# Nanobody against a Moybdenum cofactor oxidoreductase dimerisation domain-containing protein: mutations at the interface, question by question

The target is the Moybdenum cofactor oxidoreductase dimerisation domain-containing protein from Bacteria, possibly one domain of it.

Target sequence: MHIATAWQVKSLITQPESSLEFSTGTPINVRGHAWAGENQIDKVMVSTDFGLQWQETRLIPPSNRYAWFHWEIELTLVNKGYYEIWARASDNTGAAQPFSQPWNPKGYLGNIIHRVPISIVT

Starting nanobody sequence: QVQLVESGGGLVQAGGSLRLSCAASGSSSEYPLEGWYRQAPGKQRELVAAIINGRTTIYADSVKGRFTLSRDNAKNTVYLQMNSLKPEDTAVYYCNVIDSDPYWGQGTQVTVSS

Nothing here was measured in a laboratory: the structures and the effects on binding alike are computational predictions. Residues are numbered sequentially along each chain shown, not by an antibody scheme.

## CDR2: position 52

Q: In the starting nanobody, I52 sits in CDR2, but the modelled complex is too uncertain to say what it touches. Is this binder a worse binder after I to L at position 52 than the parent sequence is?

A: No, it is predicted to bind better, and L52 is carried forward. In the new model, L52 rests against F50 of the target. Both side chains are hydrophobic and the same size, differing only in where they branch. With no reliable contacts for I52 to compare, the reason for the gain stays open.

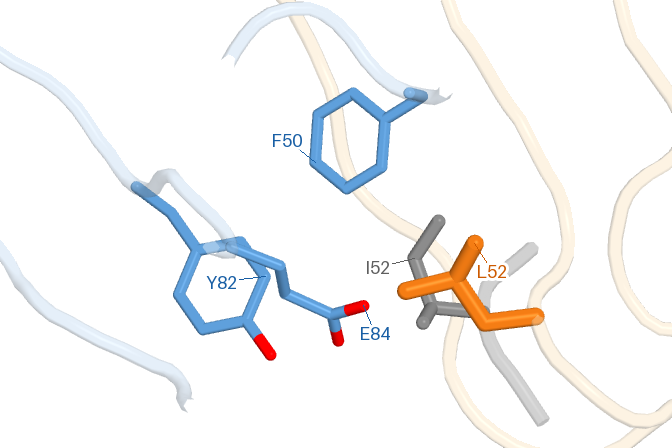
Close-up of I to L at position 52, with the old side chain in gray, the new one in orange and target residues F50, Y82 and E84 in blue. Dashes in these pictures mark polar contacts in a single prediction; the text counts only contacts that most of the models share.

## CDR3: positions 98 and 102

Q: I98 of the binder, in CDR3, lies against two aromatic residues of the target, W86 and F99. What does I to H at position 98 do to binding?

A: It weakens binding severely, by prediction, so the parent sequence stays as it was. The mutant no longer gives a trustworthy model, and no new contacts can be read from it. A likely reason is polarity: histidine is a poorer match than isoleucine for a hydrophobic spot between W86 and F99.

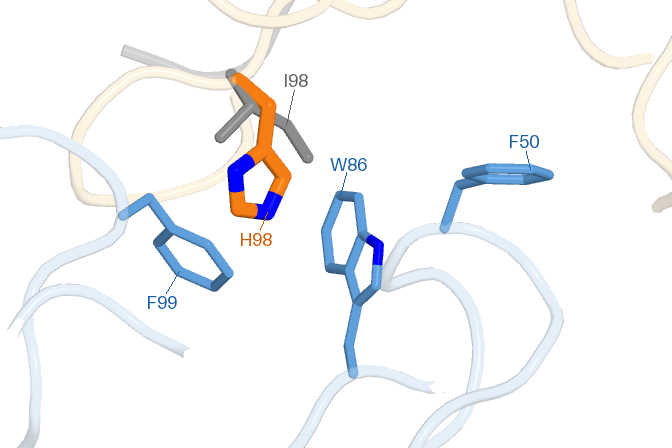
Close-up of I to H at position 98, with the mutant laid onto the parent's pose and target residues F50, W86 and F99 drawn.

Q: The same I98, still against the target's W86 and F99, can also be exchanged for a charged residue. What happens to binding of the target when the binder carries I to K at position 98?

A: Binding probably deteriorates, and by a large margin; the parent sequence is kept. Again the modelled complex is too uncertain to show where the new side chain goes. The inference is much the same as for histidine: lysine's positive charge is costly to bury among hydrophobic groups.

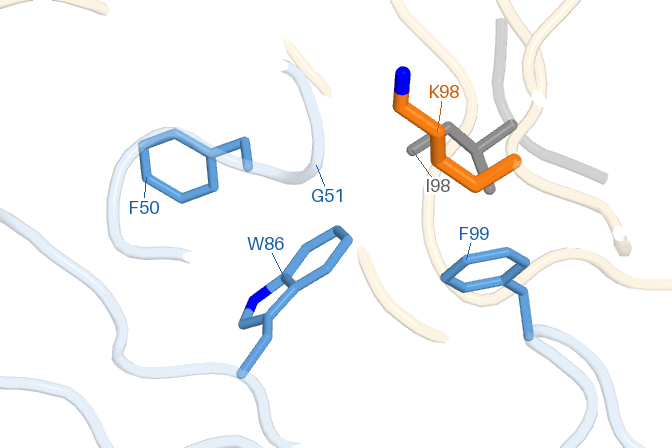
Close-up of I to K at position 98, with target residues F50, G51, W86 and F99 drawn.

Q: P102, further along CDR3, touches F99 of the target. Would the P to L variant at position 102 hurt the binder's grip on the target?

A: Yes, it is expected to weaken binding, plainly though not as drastically as the two mutations at position 98. The parent sequence keeps P102. The mutant has no reliable model, so its contacts are unknown. Leucine is hydrophobic too, so a loss of hydrophobic character can't be the explanation, and the contacts offer no other.

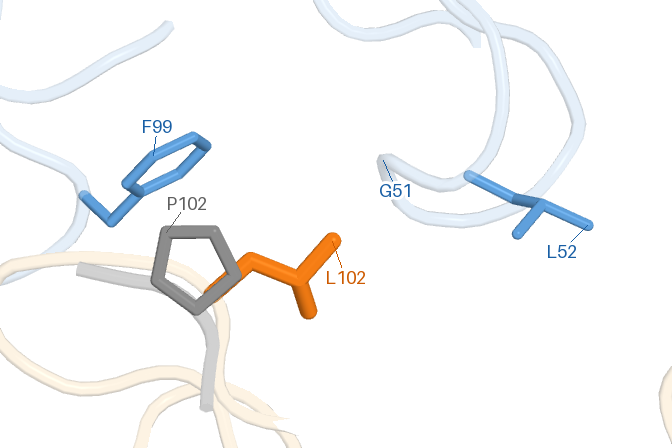
Close-up of P to L at position 102, with target residues G51, L52 and F99 drawn.

## CDR1 and CDR2: positions 33, 52 and 56

Q: In the parent sequence, L33 of CDR1 lies against the target's F50 and W86, and L52 of CDR2 lies against F50. Could L to D at position 33, together with L to V at position 52, cost the binder some of its grip on the target?

A: Yes, the predicted grip loosens greatly, and neither mutation is kept. No dependable contacts remain to describe. Aspartate brings a negative charge to a place facing aromatic rings, and valine is smaller than leucine, so either could plausibly do harm. Because the two arrive together, the damage can't be divided between them.

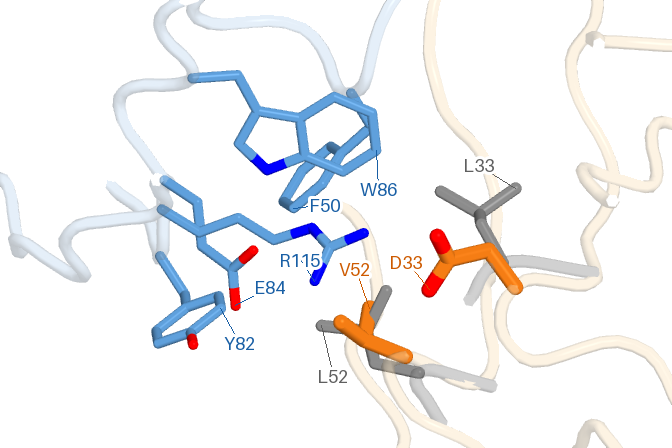
Close-up of L to D at position 33 and L to V at position 52, with the mutant laid onto the parent's pose and target residues F50, Y82, E84, W86 and R115 drawn.

Q: T56, also in CDR2, makes no lasting contact with the target. Is this binder a worse binder after T to K at position 56 than the parent sequence is?

A: No, it is predicted to bind better, and K56 joins the parent sequence. The new side chain lies along Y82 of the target. Lysine is much longer than threonine, and its carbon chain probably lets it reach a tyrosine that threonine leaves alone.

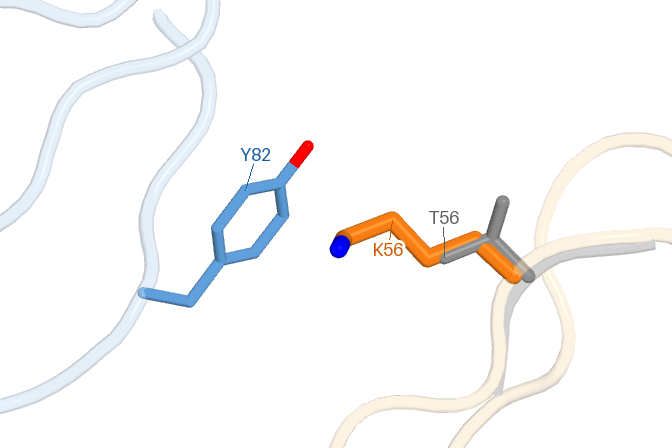
Close-up of T to K at position 56, with target residue Y82 drawn.

## CDR1: positions 32 and 33

Q: L33 now sits against F50 of the target. What does L to F at position 33 do to binding?

A: Nothing notable; predicted binding holds steady, and the parent sequence keeps L33 for now. F33 makes the same contact with F50, while the binder's L52 gains one with the target's Y82. One hydrophobic side chain has replaced another, which may be why so little changes.

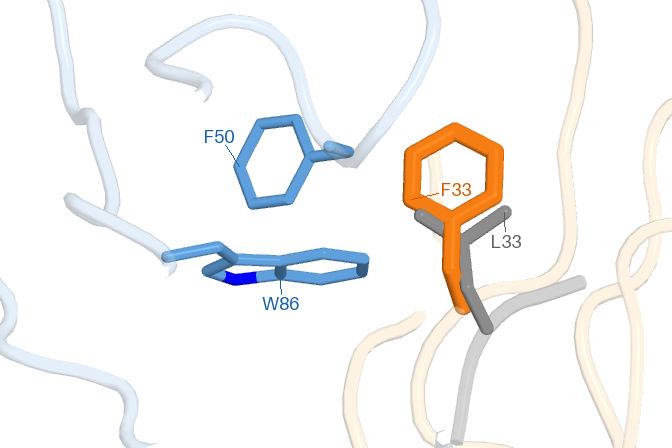
Close-up of L to F at position 33, with target residues F50 and W86 drawn.

Q: Next to it in CDR1, P32 touches the target's S100, while L33 touches F50. What happens to binding of the target when the binder carries P to I at position 32 along with L to F at position 33?

A: Binding probably improves, and both mutations enter the parent sequence. I32 now lies against the target's F99 and R115, F33 stays on F50, and L52 again reaches Y82. Since F33 alone made no clear difference, the gain appears to need I32, at least in company with F33. Isoleucine's hydrophobic side chain suits F99, which is a reasonable guess at the cause, though I32 was never tried by itself.

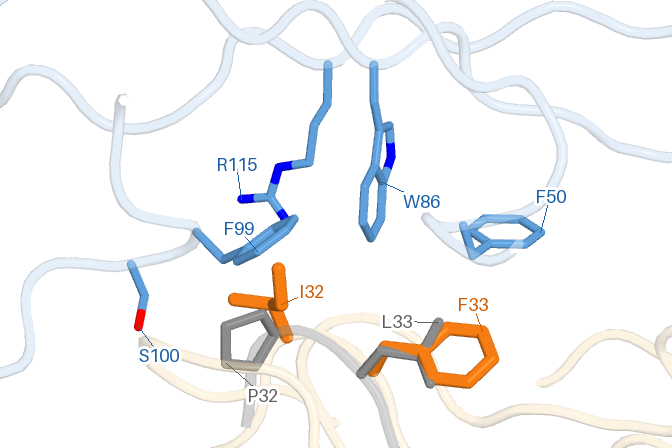
Close-up of P to I at position 32 and L to F at position 33, with target residues F50, W86, F99, S100 and R115 drawn.

## CDR3: positions 99 to 101

Q: D101 of the binder has only a marginal contact with F99 of the target. Would the D to E variant at position 101 hurt the binder's grip on the target?

A: No, binding should hold steady according to the prediction, and the parent sequence is unchanged. E101 has the same slight contact with F99. The charge is the same and the side chain only a little longer, so a small effect is unsurprising at a position that contributes so little contact.

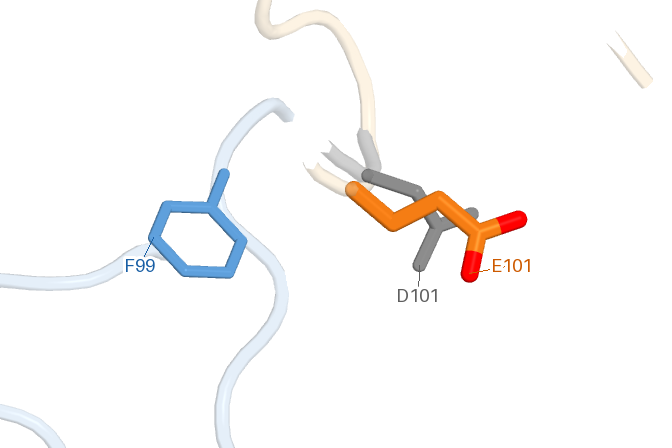
Close-up of D to E at position 101, with target residue F99 drawn.

Q: Through their backbones, D99 and S100 of the binder each hydrogen-bond to S100 of the target. Could D to N at position 99, together with S to Y at position 100, cost the binder some of its grip on the target?

A: No, the grip is predicted to stay as before, and neither mutation is carried forward. Both backbone hydrogen bonds survive, as they can when only side chains change. Y100 also lies against the target's S100, Q101 and P102. Why this added contact brings no predicted gain is not clear from the model.

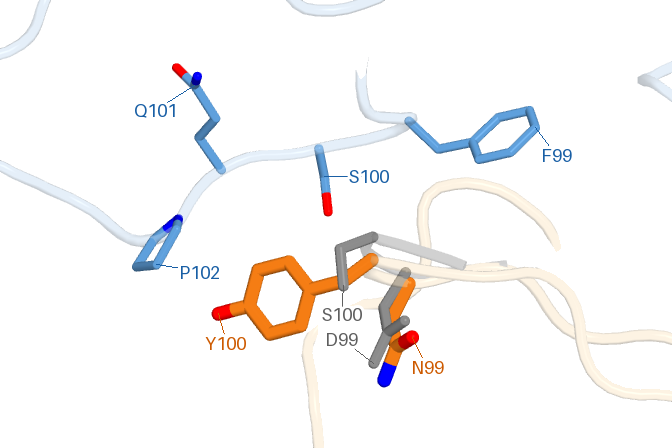
Close-up of D to N at position 99 and S to Y at position 100, with target residues F99, S100, Q101 and P102 drawn.

Q: The binder's S100, with its backbone hydrogen bond to the target's S100, can also be changed alone. Is this binder a worse binder after S to Y at position 100 than the parent sequence is?

A: No, it is predicted to bind about the same, so the parent sequence keeps S100. Y100 retains the backbone hydrogen bond and covers the target's S100, Q101 and P102, just as it did beside N99. Tyrosine is far larger than serine, which accounts for the wider contact, but here that contact is not enough to shift the prediction.

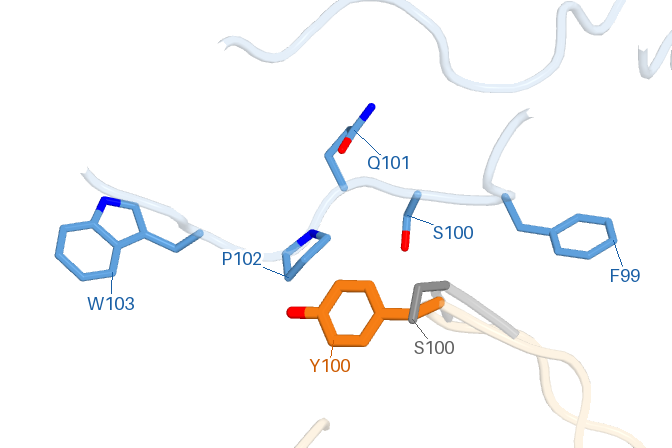
Close-up of S to Y at position 100, with target residues F99, S100, Q101, P102 and W103 drawn.

## CDR2 and CDR3 together: positions 53 and 100

Q: N53 of CDR2 has a marginal contact with R115 of the target, and S100 of CDR3 has its backbone hydrogen bond to the target's S100. What does N to D at position 53, combined with S to G at position 100, do to binding?

A: Nothing notable; modelled binding holds steady, and the parent sequence stays. D53 forms a salt bridge with the target's R115 but also sits near E84, which is negative too. G100 keeps its backbone hydrogen bond to S100 and adds one between backbones with F99. Meanwhile the binder's I32 loses R115 and D99 loses its hydrogen bond. Gains and losses may cancel, but that is only an inference.

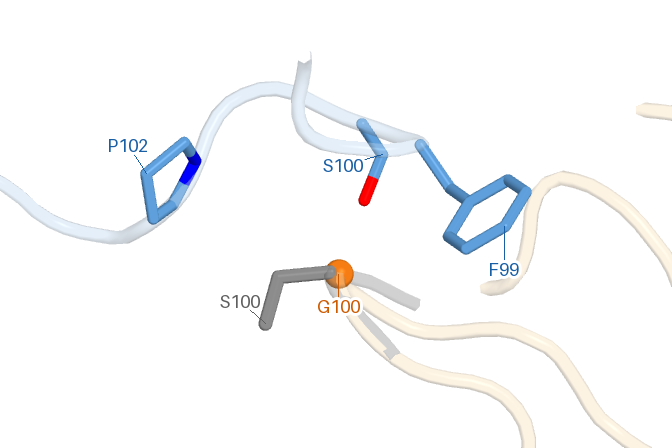
Close-up of S to G at position 100, with target residues F99, S100 and P102 drawn.

## CDR1 and CDR3 together: positions 32, 98 and 99

Q: I32 lies against the target's F99 and R115, and D99 holds S100 through a backbone hydrogen bond. What happens to binding of the target when the binder carries I to D at position 32 and D to Y at position 99?

A: Binding probably deteriorates sharply, and neither mutation is kept. D32 gains a salt bridge with the target's R115 but loses F99, and Y99 swaps its hydrogen bond for a faint contact with S100. A charged group is a poor substitute for a hydrophobic one beside F99, so the salt bridge may not repay what is lost. How much of the harm belongs to each mutation is unknown.

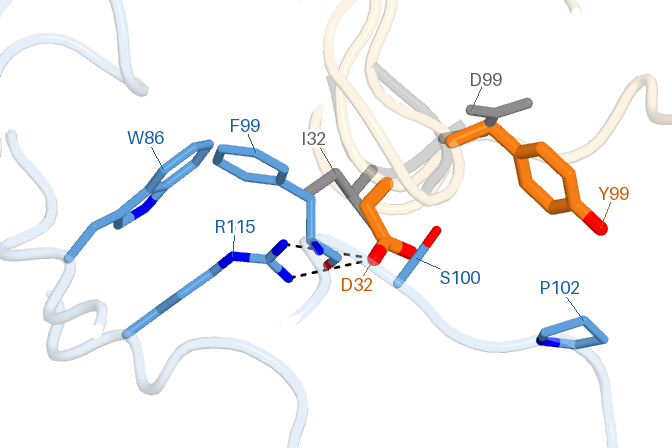
Close-up of I to D at position 32 and D to Y at position 99, with target residues W86, F99, S100, P102 and R115 drawn.

Q: I32 touches the target's F99 and R115, and I98 touches W86 and F99. Would the variant with I to L at position 32 and I to V at position 98 hurt the binder's grip on the target?

A: Yes, it is predicted to weaken binding greatly, so both isoleucines stay. The model of this mutant is not reliable enough to show new contacts. All the side chains involved are hydrophobic, so polarity is not the issue. Valine is smaller than isoleucine and leucine is branched differently, which suggests that fit matters here, but the pair doesn't reveal which change does the damage.

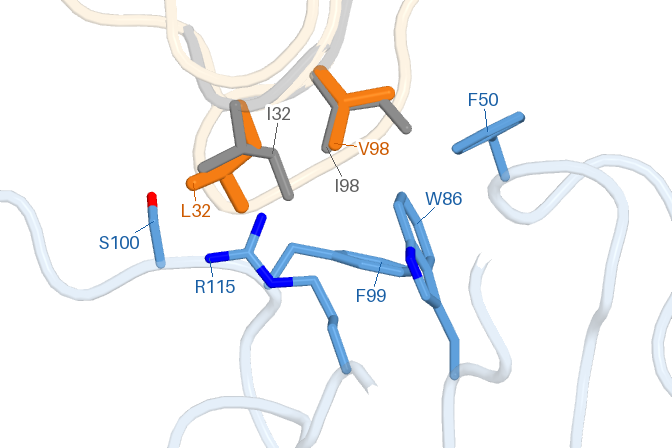
Close-up of I to L at position 32 and I to V at position 98, with the mutant laid onto the parent's pose and target residues F50, W86, F99, S100 and R115 drawn.

## CDR2 and CDR3 together: positions 52, 53, 99 and 100

Q: N53 still has only its marginal contact with the target's R115, and S100 its backbone hydrogen bond to S100. Could N to D at position 53, this time with S to Y at position 100, cost the binder some of its grip on the target?

A: No, the predicted grip tightens, and both mutations are carried forward. D53 forms a salt bridge with R115, again near the target's E84, and Y100 keeps the backbone hydrogen bond while covering S100, Q101 and P102. I32 gives up R115. Y100 alone made no clear difference, so the gain appears to need D53; yet D53 beside G100 gave none either. The combination is what the prediction favors, perhaps because opposite charges attract at R115 while tyrosine adds contact elsewhere.

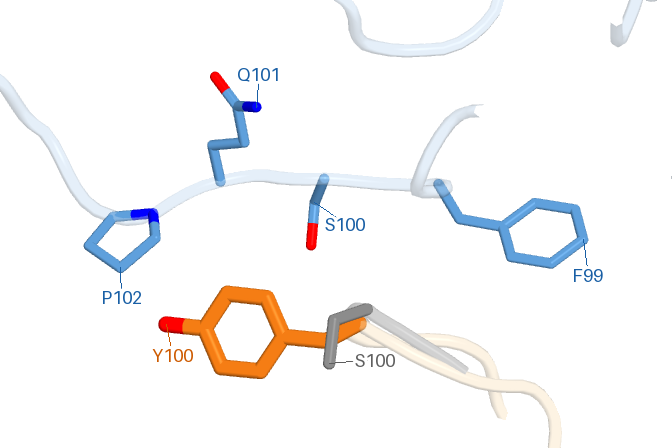
Close-up of S to Y at position 100, with target residues F99, S100, Q101 and P102 drawn.

Q: L52 now touches the target's F50 and Y82, while Y100 covers S100, Q101 and P102 and keeps its backbone hydrogen bond to S100. Is this binder a worse binder after L to Y at position 52 and Y to T at position 100 than the parent sequence is?

A: Yes, it is predicted to bind far worse, and the parent sequence stays. Y52 holds on to F50 and gains hydrogen bonds to the target's E84 and R115, but loses Y82. T100 keeps the backbone hydrogen bond to S100 and adds one between backbones with F99, yet of the three residues Y100 covered, its side chain reaches only P102. I32 also loses W86. The lost hydrophobic contacts may outweigh the new polar ones, though the two mutations can't be judged apart.

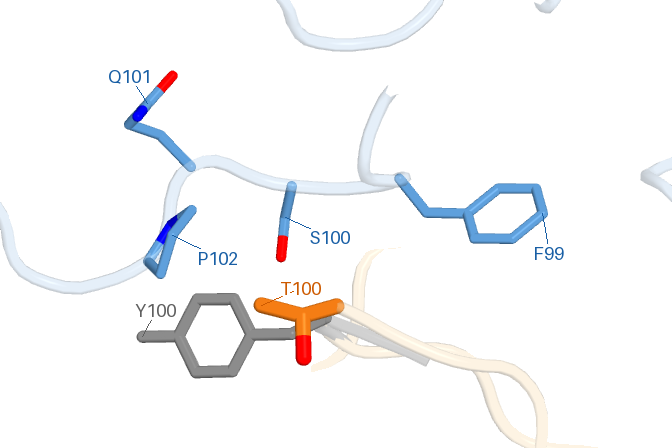
Close-up of Y to T at position 100, with target residues F99, S100, Q101 and P102 drawn.

Q: D99 and Y100 both hydrogen-bond through their backbones to the target's S100, and Y100 also covers S100, Q101 and P102. What does D to T at position 99, together with Y to I at position 100, do to binding?

A: Nothing notable; binding is predicted to hold steady, and neither mutation is adopted. T99 and I100 keep the backbone hydrogen bonds to S100. I100 adds one between backbones with F99 but, being smaller than tyrosine, touches only P102 with its side chain. The shared backbone bonds may be why the prediction barely moves.

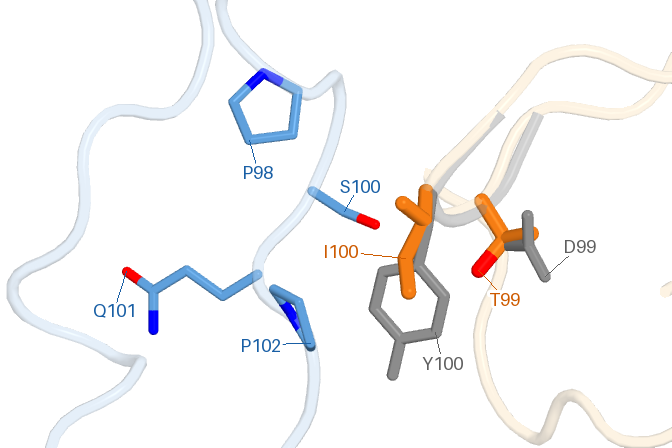
Close-up of D to T at position 99 and Y to I at position 100, with target residues P98, S100, Q101 and P102 drawn.

## The whole interface

Q: Which sequence is the overall best?

A: It is the mutant that brought in D53 and Y100, on top of I32, F33, L52 and K56. It is predicted to bind far better than the starting nanobody, and its modelled interface is a confident one.

Final nanobody sequence: QVQLVESGGGLVQAGGSLRLSCAASGSSSEYIFEGWYRQAPGKQRELVAAILDGRKTIYADSVKGRFTLSRDNAKNTVYLQMNSLKPEDTAVYYCNVIDYDPYWGQGTQVTVSS

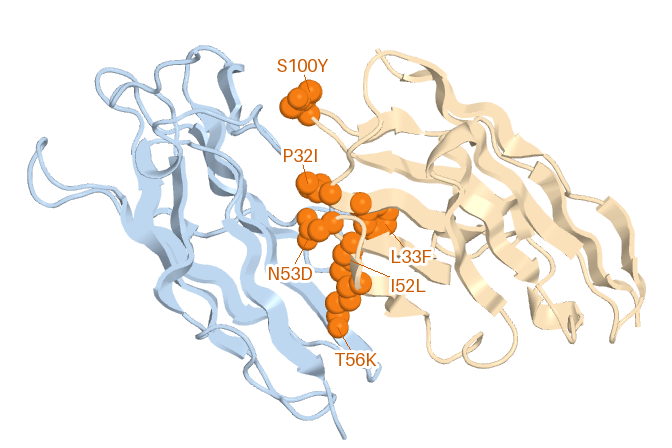
The whole final complex, with the target in pale blue, the binder in pale orange and the side chains that differ from the start shown as orange spheres.

Q: What does this target want from a binder?

A: The predictions favor a hydrophobic core set against the target's F50, Y82, W86 and F99. I98 is its most sensitive position: histidine and lysine were each predicted to be severely harmful there, and valine did badly too, though only alongside L32. Position 32 favors isoleucine, with aspartate and leucine both appearing in poor pairs. Position 33 accepts leucine or phenylalanine, and a charge there looks risky. Leucine is the best choice seen at position 52, while valine and tyrosine appeared only in pairs that failed. P102 is worth keeping against F99.

Around that core, a long side chain at position 56 can reach Y82, and an acidic one at position 53 can pair with R115, although its benefit appeared only with Y100. Positions 99 and 100 work largely through their backbones, so several side chains are tolerated, but tyrosine at 99 was part of a poor pair. The framework helps as well: the side chain of Y37 hydrogen-bonds to the backbone of the target's D49, and L47 lies against F50. Above all, the predictions advise against placing charged or polar groups where the binder meets the target's aromatic residues.